Engineer: The target is a phage tail assembly chaperone (protein E, or 41 or 14) from Tepidimonas, possibly just one domain, and the binder is an antibody Fv.

Target sequence: MDQQPATMAPQTVRVQLSSPIEINGAKVGYITMREPVWDDIIAARRNRTADEAERDVLLFASLTETPPEVIRRLPLRDVKRLQKAFDELSGEDFLP

Starting Fv: VH: QVQLQESGGGLVQPRGSLKLSCAASGFTLSFFTMNWVRQAPGKGLEWVARINSKRNSYATYYADSVRDRFTISRDDSQSMLYLQMNNLKTEDTGIYYCVRFSYLSMELYWGQGTTLTVSS VL: DIQLTQSPSSLAVSAGEKVTMNCKSSQNVFYSDAGINLLAWYRQKPGQSPKLLIYWANELQSGVPDRFTGSGSGTDFTLTISSVQAEDLAVYYCKQSYSLWTFGGGTKLEIK

The two are predicted to dock like this:
Amino acid sequence: MDQQPATMAPQTVRVQLSSPIEINGAKVGYITMREPVWDDIIAARRNRTADEAERDVLLFASLTETPPEVIRRLPLRDVKRLQKAFDELSGEDFLP
Amino acid sequence: QVQLQESGGGLVQPRGSLKLSCAASGFTLSFFTMNWVRQAPGKGLEWVARINSKRNSYATYYADSVRDRFTISRDDSQSMLYLQMNNLKTEDTGIYYCVRFSYLSMELYWGQGTTLTVSS
Amino acid sequence: DIQLTQSPSSLAVSAGEKVTMNCKSSQNVFYSDAGINLLAWYRQKPGQSPKLLIYWANELQSGVPDRFTGSGSGTDFTLTISSVQAEDLAVYYCKQSYSLWTFGGGTKLEIK
């Protein structure tokens, strides 16, 4: 009788926001981040017109399927929650 | 702010043992693969050991120069990383750093280092 | 085990001169699934921890002056400093991350 590995399923992280935001006319209290892949990291780092902060905004916007302008306006405490979710999901076998 | 602080270095005789510690703060240690890197006086950087994140089952890896003598371990609940060093040799002398990588910044985060001296 | 050989081991130049240093890998460090070379360059100034200059062989890290250029692919890599400045006094290391980490032996740059 074979057992499946406990960690095989793709992961998402639900990021609870400190206060609700509006996305496409709907108020939401959380946004969900998908697991990043190499293409997400490469796209973020090779954007020559963005500084570090704008690269993070665009990366998080892509991973959460949220407009960049919404991410840009988040309180810093919620940006830190997005950073923590990214760290959890990126979990790194491939250290550069 | 990410901070790493090593401790436990000192003077040890050849074939002796010593355990290094690294206190991590400002991030959730269990999310990260951690490394030890050393630098002998006036010499280059040498990667020593790695322990993967909780998600990757804490897998461990060692440089050939330390395999079977050193053991990397972690206690994520206390945000601590360890390096148990046995059968020490004079060539193990150097500054030992715990090191974390970040995909957000592409940067390595280094501690201040702790010095090991192996001398008779 | 992937070995990195850096050359020269040391050099001294005058401020304003161009510097080229090399890093040769014993194995190909090109990760074809992502199309990137897993080779980075670090600068370690006296008494400081290493700082990233170049990642993926040729990508300039944020905050690093554009006088630094990385080039090469596969097994042969080059760091170029187009006009050396006094603050560039340091040891320069390449690092591969294709299989664990390996650092090169370093190139010591002195300013005359």
């Amino acid at each position: 009788m074979d057992q499946q590995p406990a960690t095989m399923a793709p992961q998402t992280v639900r990021v609870q926001l400190s206060s609700p935001i509006e996305i496409n006319g709907a108020k939401v209290g959380y946004i969900t981040m998908r697991e990043p892949v190499w293409d997400d990291i490469i796209a973020a780092r090779r954007n020559r017109t963005a500084d570090e902060a704008e690269r993070d905004v665009l990366l998080f916007a892509s991973l959460t399927e949220t407009p960049p302008e919404v991410i840009r306006r988040l309180p810093l405490r919620d940006v830190k929650r997005l950073q923590k979710a990214f760290d959890e999901l990126s979990g790194e076998d491939f250290l550069p | 702010q990410v901070q790493l602080q090593e401790s436990g270095g000192g003077l040890v005789q050849p074939r002796g043992s010593l355990k290094l510690s690294c206190a991590a703060s400002g991030f959730t240690l269990s999310f990260f693969t951690m490394n030890w890197v050393r630098q002998a006086p006036g010499k280059g950087l040498e990667w020593v050991a790695r322990i993967n994140s909780k998600r990757n089952s804490y897998a461990t890896y060692y440089a050939d120069s330390v395999r079977d003598r050193f053991t990397i371990s972690r206690d994520d609940s206390q945000s601590m990383l360890y390096l148990q060093m046995n059968n020490l040799k004079t060539e193990d002398t150097g500054i030992y750093y715990c090191v974390r990588f970040s995909y957000l910044s592409m940067e390595l985060y280094w501690g201040q280092g702790t010095t090991l001296t192996v001398s008779s | 085990d992937i070995q990195l050989t850096q050359s020269p081991s040391s050099l001294a130049v005058s401020a304003g001169e161009k510097v080229t240093m090399n890093c040769k890998s014993s194995q190909n460090v090109f990760y074809s699934d992502a199309g990137i070379n897993l080779l980075a360059w670090y600068r370690q100034k006296p008494g400081q921890s290493p700082k990233l200059l170049i990642y993926w062989a040729n990508e300039l890290q944020s905050g690093v002056p554009d006088r630094f250029t990385g080039s090469g692919s596969g097994t042969d890599f080059t760091l170029t400093i187009s006009s050396v400045q006094a603050e560039d006094l340091a040891v320069y290391y390449c690092k591969q991350s294709y299989s664990l980490w390996t650092f090169g032996g370093g190139t010591k740059l002195e300013i005359k």

Where is the site?

Analyst: On the helices around Trp38, Arg45 and Phe86, and the acidic stretch leading to the target's C-terminus. Numbering is sequential along each chain. Binder residues are marked heavy or light; the rest are the target's. Every structure and effect here comes from computer prediction, not measurement.

Engineer: Would heavy Leu104Phe with Ser105Val bind better or worse than the starting design, our parent sequence?

Analyst: Neither; the prediction is about the same, so the parent stays. In CDR-H3, heavy Phe104 keeps leucine's contacts with Arg45, Phe60, Gln83 and Phe86, adding Asp56 and Asp87. Heavy Val105 makes no steady contact. A larger side chain seems to fit at heavy 104.

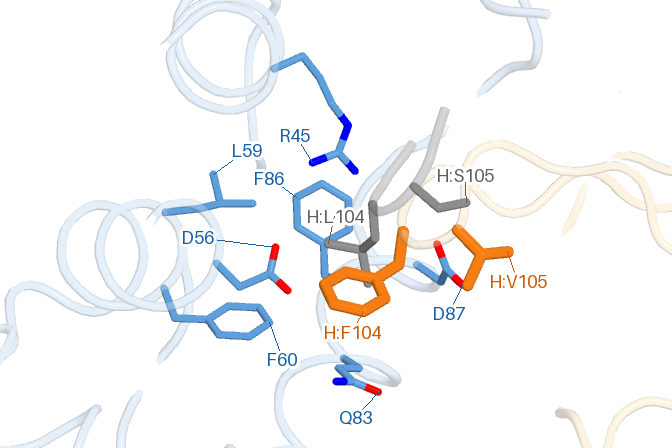
Heavy Leu104Phe and Ser105Val near Arg45, Phe60 and Phe86, with old side chains gray, new ones orange and target residues blue. Only one of the repeated predictions is pictured each time, with dashes for its possible hydrogen bonds; only those that persist from model to model count as bonds in the text.

Engineer: Is the variant with heavy Tyr103Leu, heavy Ser105Gln and light Trp56Gln predicted to be the better binder?

Analyst: No, predicted worse. Heavy Leu103 reaches Ile41 but gives up Glu92, Phe94 and Pro96, while heavy Gln105 hydrogen-bonds to Glu52. In CDR-L2, light Trp56 covers Trp38, Ile41, Ile42 and Arg45, whereas glutamine only grazes Trp38. Uncovering that largely hydrophobic patch may be the cost.

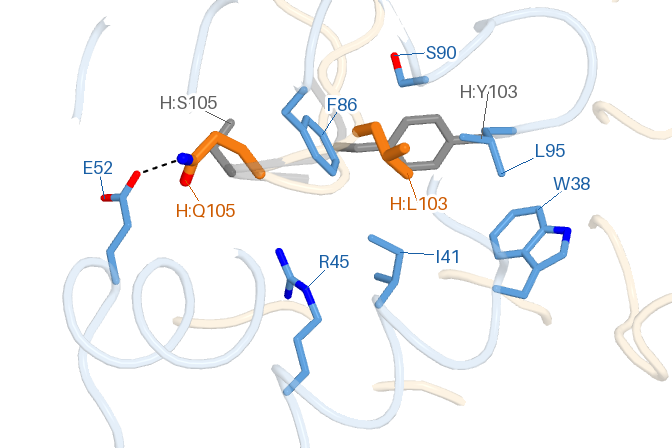
Heavy Tyr103Leu and Ser105Gln near Ile41, Arg45, Glu52 and Phe86.

Engineer: Would you expect light Trp56Gln with Trp101Phe to destabilise the complex?

Analyst: Yes, probably severely. Light Trp101 ordinarily rests on Leu95, but this variant has no reliable pose from which to read new contacts. Light Trp56Gln recurring casts suspicion on it, without isolating it.

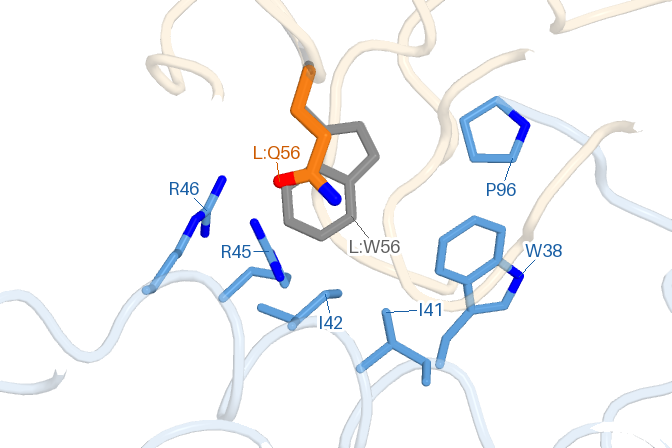
Light Trp56Gln laid onto the parent's pose, near Trp38, Ile41, Ile42 and Arg45.

Engineer: Would heavy Thr33Tyr with Leu104Ala bind better or worse?

Analyst: Worse, by the prediction. Heavy Tyr33 meets Leu95 just as threonine does. Heavy Ala104 keeps the backbone hydrogen bond to Arg45 but falls short of Phe60 and Gln83, probably leaving that pocket underfilled.

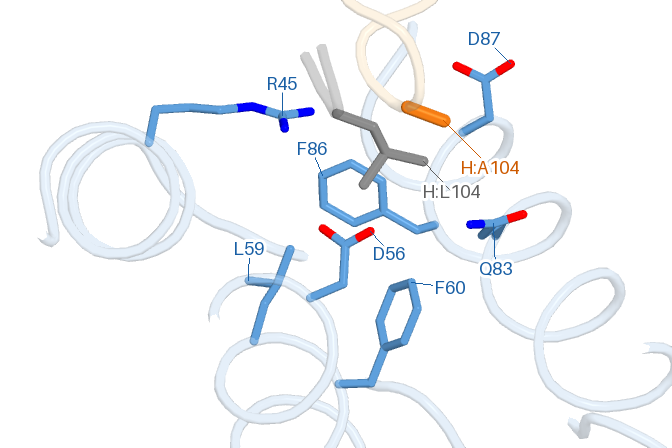
Heavy Leu104Ala near Arg45, Phe60, Gln83 and Phe86.

Engineer: Is light Ile36Leu with Ser97Tyr predicted to be the better binder?

Analyst: No, predicted comparable, and the parent stays. In CDR-L1, light Leu36 covers Trp38 and Ile42 as isoleucine does. Light Tyr97 gives up serine's hold on Leu95 and Pro96 and only brushes Phe94, so that hold appears dispensable.

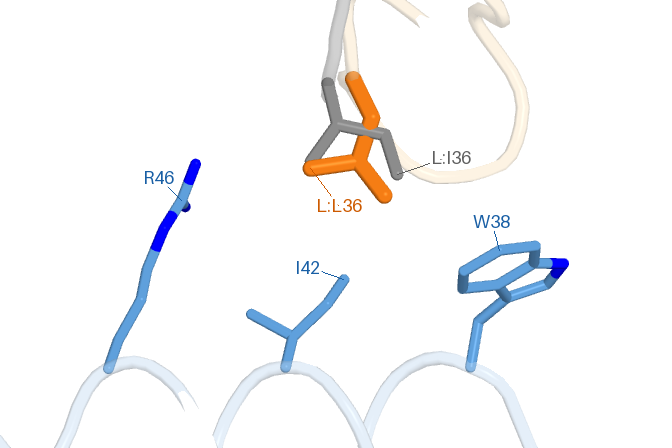
Light Ile36Leu near Trp38 and Ile42.

Engineer: Would heavy Arg50Asn, heavy Ser105Glu and light Ile36Phe destabilise the complex?

Analyst: Yes, that is likely. Light Phe36 retains Trp38 and Ile42, and heavy 105 remains peripheral. Heavy Asn50 loses arginine's contact with Leu95, and other contacts with Leu95 and Pro96 disappear, suggesting a looser grip on the target's tail.

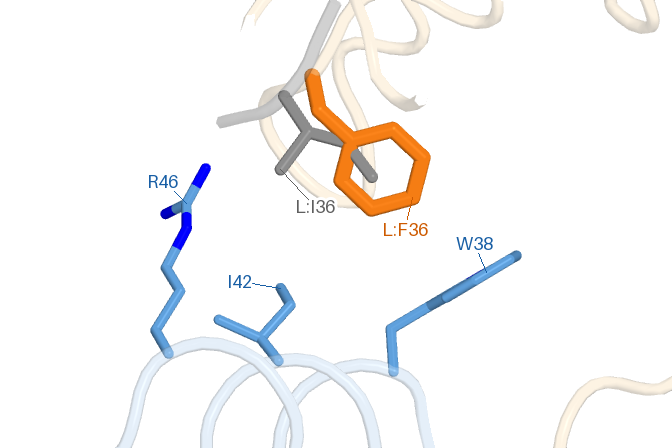
Light Ile36Phe near Trp38 and Ile42.

Engineer: How would heavy Phe31Leu with Asn52His compare with the parent?

Analyst: Predicted binding is weaker. Heavy His52 settles against Asp93, which asparagine hardly reaches. In CDR-H1, however, heavy Phe31 spans Lys84, Asp87 and Glu88, and leucine keeps only Glu88. A broad ring may suit that helix face better.

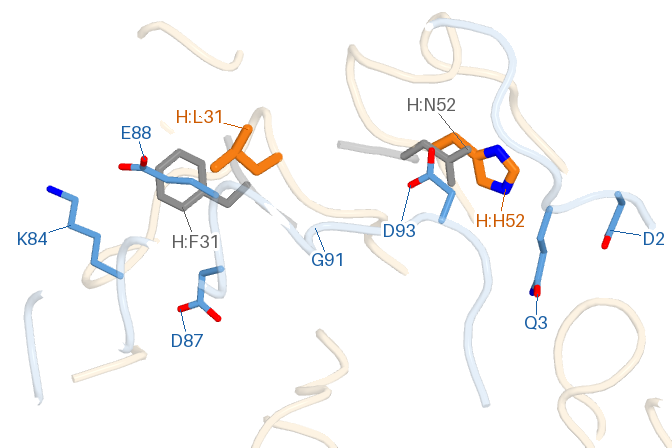
Heavy Phe31Leu and Asn52His near Lys84, Asp87, Glu88 and Asp93.

Engineer: Is heavy Thr28His with Phe31Gln predicted to bind better?

Analyst: No, predicted far worse. Heavy His28 gains Lys84, but heavy Gln31 holds only Glu88, and light-chain contacts with Arg46 and Arg55 vanish. Losing the ring is again suspect, though the contacts don't explain so large a drop.

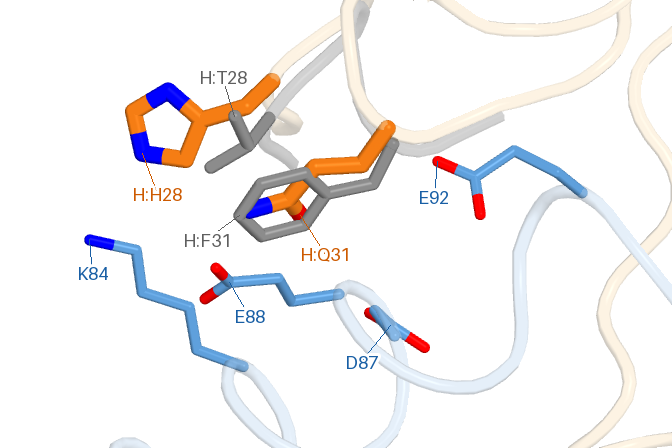
Heavy Thr28His and Phe31Gln near Lys84, Asp87 and Glu88.

Engineer: Would you expect heavy Asn52His with Tyr103Leu to destabilise the complex?

Analyst: No, it is likely stabilised, and this becomes the parent sequence. Heavy His52 and Ser53 in CDR-H2 now hydrogen-bond to Glu92. Heavy Leu103 leaves the tail, nestles against Ile41, Phe86 and Ser90, and bonds to Arg45 through its backbone. Both mutations appear in earlier, weaker variants, so either their partners there were responsible or these two cooperate.

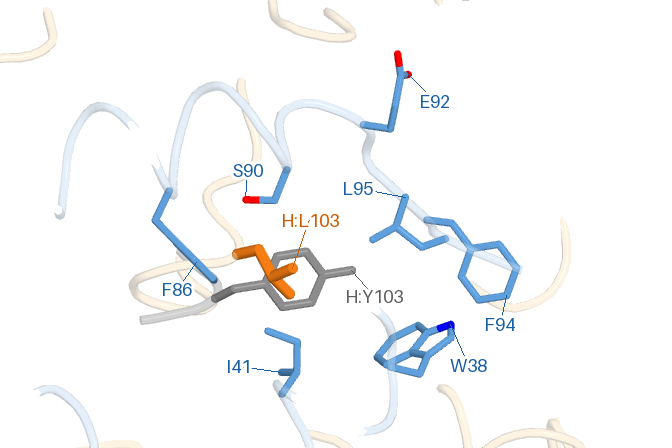
Heavy Tyr103Leu near Ile41, Phe86, Ser90 and Glu92.

Engineer: Would heavy Ser53Ala with light Tyr55Arg bind better or worse than this new parent?

Analyst: Far worse, as modelled. Heavy Ala53 lacks the hydroxyl that bonds to Glu92. In the framework, light Tyr55 lies against Arg45; arginine instead bonds to its backbone, bringing like charges together. Light Trp56 also slips off Trp38 and Ile41. Either mutation could contribute.

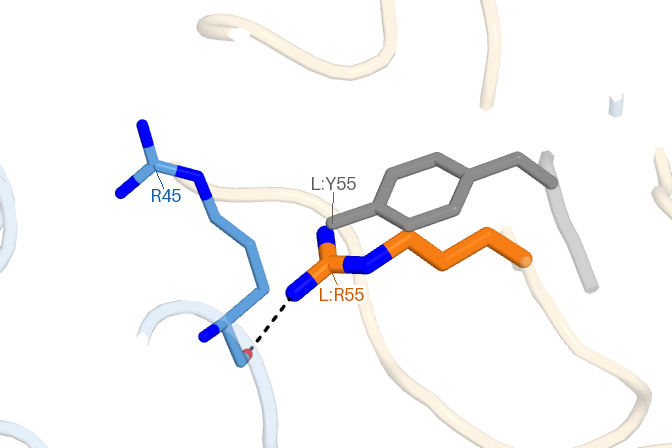
Light Tyr55Arg beside Arg45.

Engineer: Is heavy Phe31Tyr with light Glu59Trp predicted to be the better binder?

Analyst: No, predicted comparable, so neither is kept. Heavy Tyr31 spans Lys84, Asp87 and Glu88, where this parent's phenylalanine meets only Glu88. Light Trp59 replaces salt bridges to Arg46 and Arg48 with packing against them and Arg45. Gains and losses may cancel.

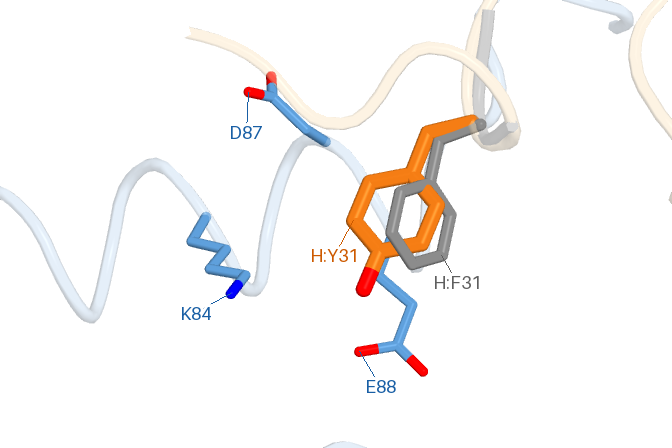
Heavy Phe31Tyr near Lys84, Asp87 and Glu88, with the parent laid onto the new pose.

Engineer: Would heavy Phe32Met with Leu103His destabilise the complex?

Analyst: Likely so. Heavy Met32 trades Glu88 and Gly91 for Glu92. Heavy His103 leaves Ile41 and Ser90 to bond with Glu92, which heavy Ser53 releases. A polar ring may be a poor match beside Phe86.

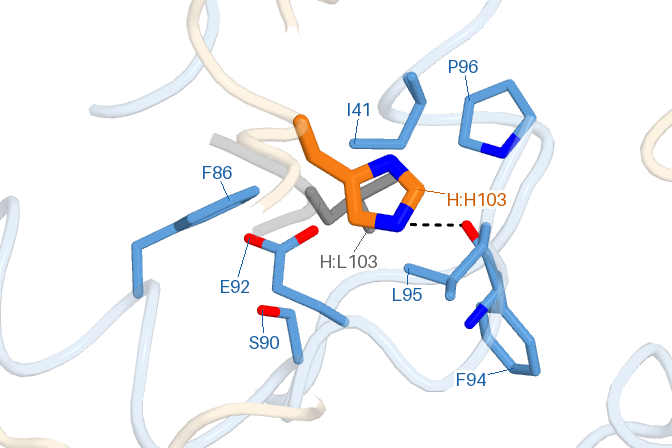
Heavy Leu103His near Ile41, Phe86 and Glu92.

Engineer: Would heavy Leu104Ile with light Ile36Leu and Glu59Gln bind better or worse?

Analyst: The prediction is worse. Light Leu36 adds Ile42, but heavy Ile104 loses Gln83, and light Gln59 swaps its salt bridges for a hydrogen bond to Arg48. Branching nearer the backbone at heavy 104, or uncompensated charge loss at light 59, could account for it.

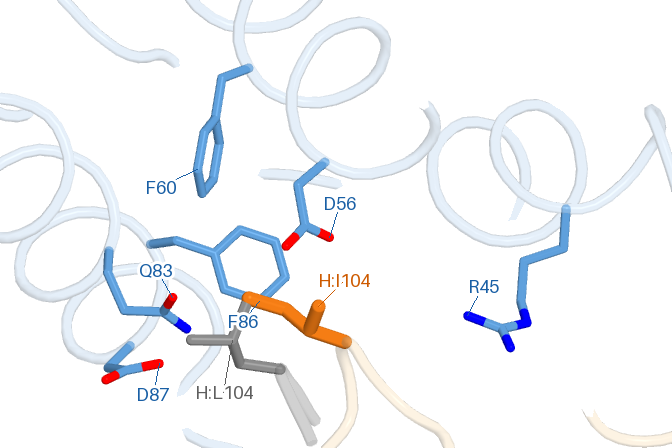
Heavy Leu104Ile near Arg45, Gln83 and Phe86.

Engineer: Is heavy Phe32Trp with light Ser62Thr and Ser97Thr predicted to bind better?

Analyst: No, predicted worse. Heavy Trp32 exchanges Glu88 and Gly91 for Glu92, and light Thr62 loses serine's hydrogen bond to Glu52. Light Thr97 bonds to the backbone of Leu95 and Pro96, apparently without making up the difference.

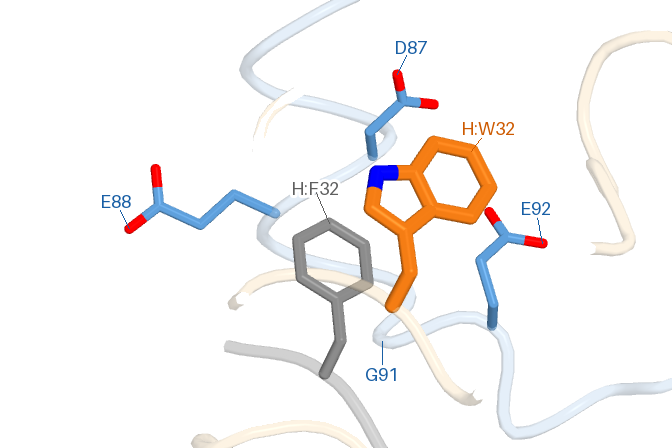
Heavy Phe32Trp near Asp87, Glu88, Gly91 and Glu92.

Engineer: Would you expect heavy Thr28Gln, Ser53Tyr and Arg100Gly to destabilise the complex?

Analyst: Yes, it is likely less stable. Heavy Gln28 gains a hydrogen bond to Lys84, but heavy Tyr53 lies on Gly91 instead of bonding to Glu92, and heavy Gly100 forfeits the salt bridge to Asp87. This acidic surface probably favors the lost donors and charge.

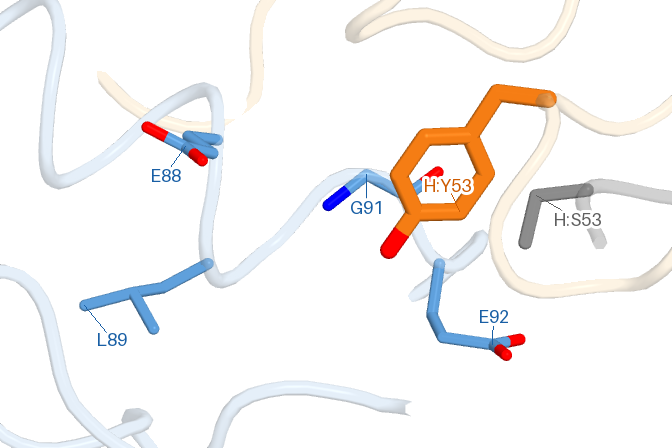
Heavy Ser53Tyr near Gly91 and Glu92.

Engineer: How would heavy Phe31Arg, heavy Phe101Ser and light Leu38Glu compare?

Analyst: Predicted binding is much weaker. Heavy Arg31 keeps Glu88 and bonds to Gln11, while heavy 101 stays marginal. Light Glu38 loses leucine's contact with Phe94, and CDR-H3 loses packing against Ile41 and Arg45. Making these hydrophobic positions polar together may unsettle the loops.

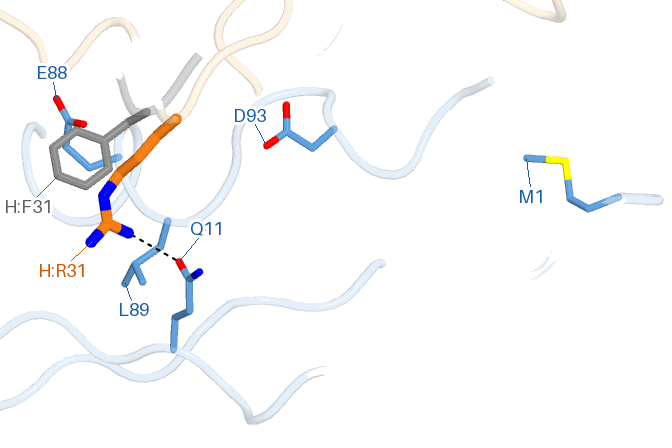
Heavy Phe31Arg near Gln11 and Glu88.

Engineer: Is heavy Phe32Ile with Ser105Thr predicted to be the better binder?

Analyst: Yes, predicted better, and it becomes the parent. Heavy Ile32 keeps only Asp87, and heavy Thr105, like serine, just skims Arg45. Heavy Ser53 releases Glu92, but heavy Arg100 and the heavy Leu103 backbone engage it, and heavy Thr33 bonds to Asp93. The benefit may be indirect, through repositioned neighbors.

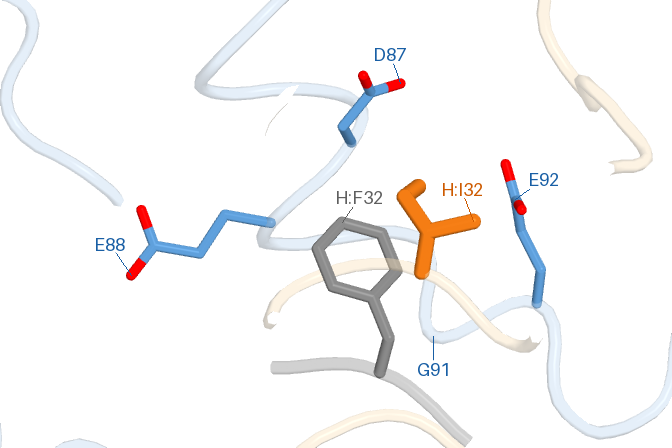
Heavy Phe32Ile near Asp87, Glu88, Gly91 and Glu92.

Engineer: Would heavy Phe101Pro with light Ile36Leu and Ser97Arg destabilise the complex?

Analyst: No, it is likely stabilised, so they all carry forward. Heavy 101 shifts from Leu95 and Pro96 to Asp93, and light Leu36 adds Ile42. In CDR-L3, light Arg97 leaves Pro96 to lie against Trp38 and form a salt bridge with Asp93. Heavy Thr33 and His52 bond to Glu92 as heavy Arg100 lets go. Arginine plausibly suits a spot between an aromatic ring and an acid, but its share isn't isolated.

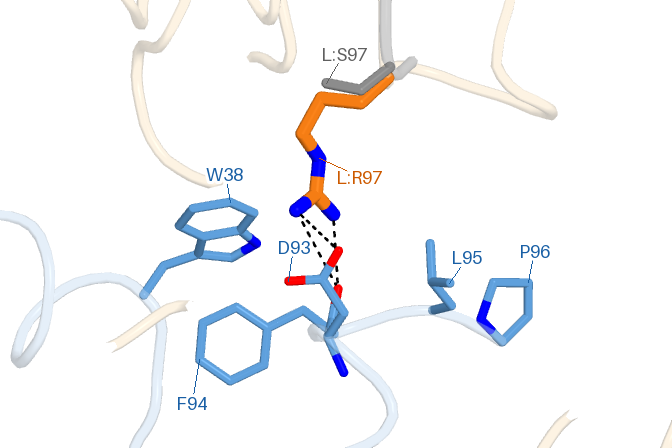
Light Ser97Arg near Trp38 and Asp93.

Engineer: Which design is best overall?

Analyst: That one, predicted to bind far better than the start, with a confidently modelled interface. It carries heavy Phe32Ile, Asn52His, Phe101Pro, Tyr103Leu and Ser105Thr, plus light Ile36Leu and Ser97Arg.

Final Fv: VH: QVQLQESGGGLVQPRGSLKLSCAASGFTLSFITMNWVRQAPGKGLEWVARIHSKRNSYATYYADSVRDRFTISRDDSQSMLYLQMNNLKTEDTGIYYCVRPSLLTMELYWGQGTTLTVSS VL: DIQLTQSPSSLAVSAGEKVTMNCKSSQNVFYSDAGLNLLAWYRQKPGQSPKLLIYWANELQSGVPDRFTGSGSGTDFTLTISSVQAEDLAVYYCKQRYSLWTFGGGTKLEIK

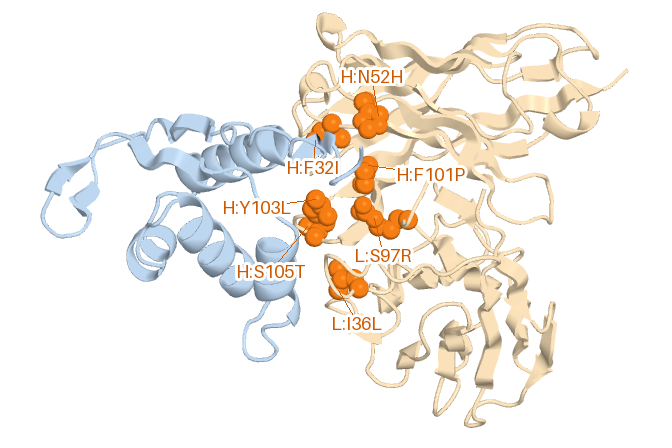
The final complex, with the target pale blue, the binder pale orange and side chains that differ from the start as orange spheres.

Engineer: What does this target want from a binder?

Analyst: Every variant combines mutations, so individual preferences are inferences. The predictions favor hydrophobic cover over Trp38, Ile41 and Ile42, from light Trp56 and Leu36, with light Tyr55 against Arg45. They favor leucines at heavy 103 and 104 beside Phe86, though phenylalanine is tolerated at 104, and an aromatic ring at heavy 31.

Around that core, they favor complementary polar groups: heavy Thr33, His52 and Ser53 for Glu92, heavy Arg100 for Asp87, light Arg97 for Asp93, and light Glu59 facing Arg46 and Arg48. Compact residues at heavy 32 and 101 accompany the gains.

They argue against glutamine at light 56, arginine at light 55, alanine or isoleucine at heavy 104, losing the ring at heavy 31, and removing the small hydroxyl-bearing serine at heavy 53.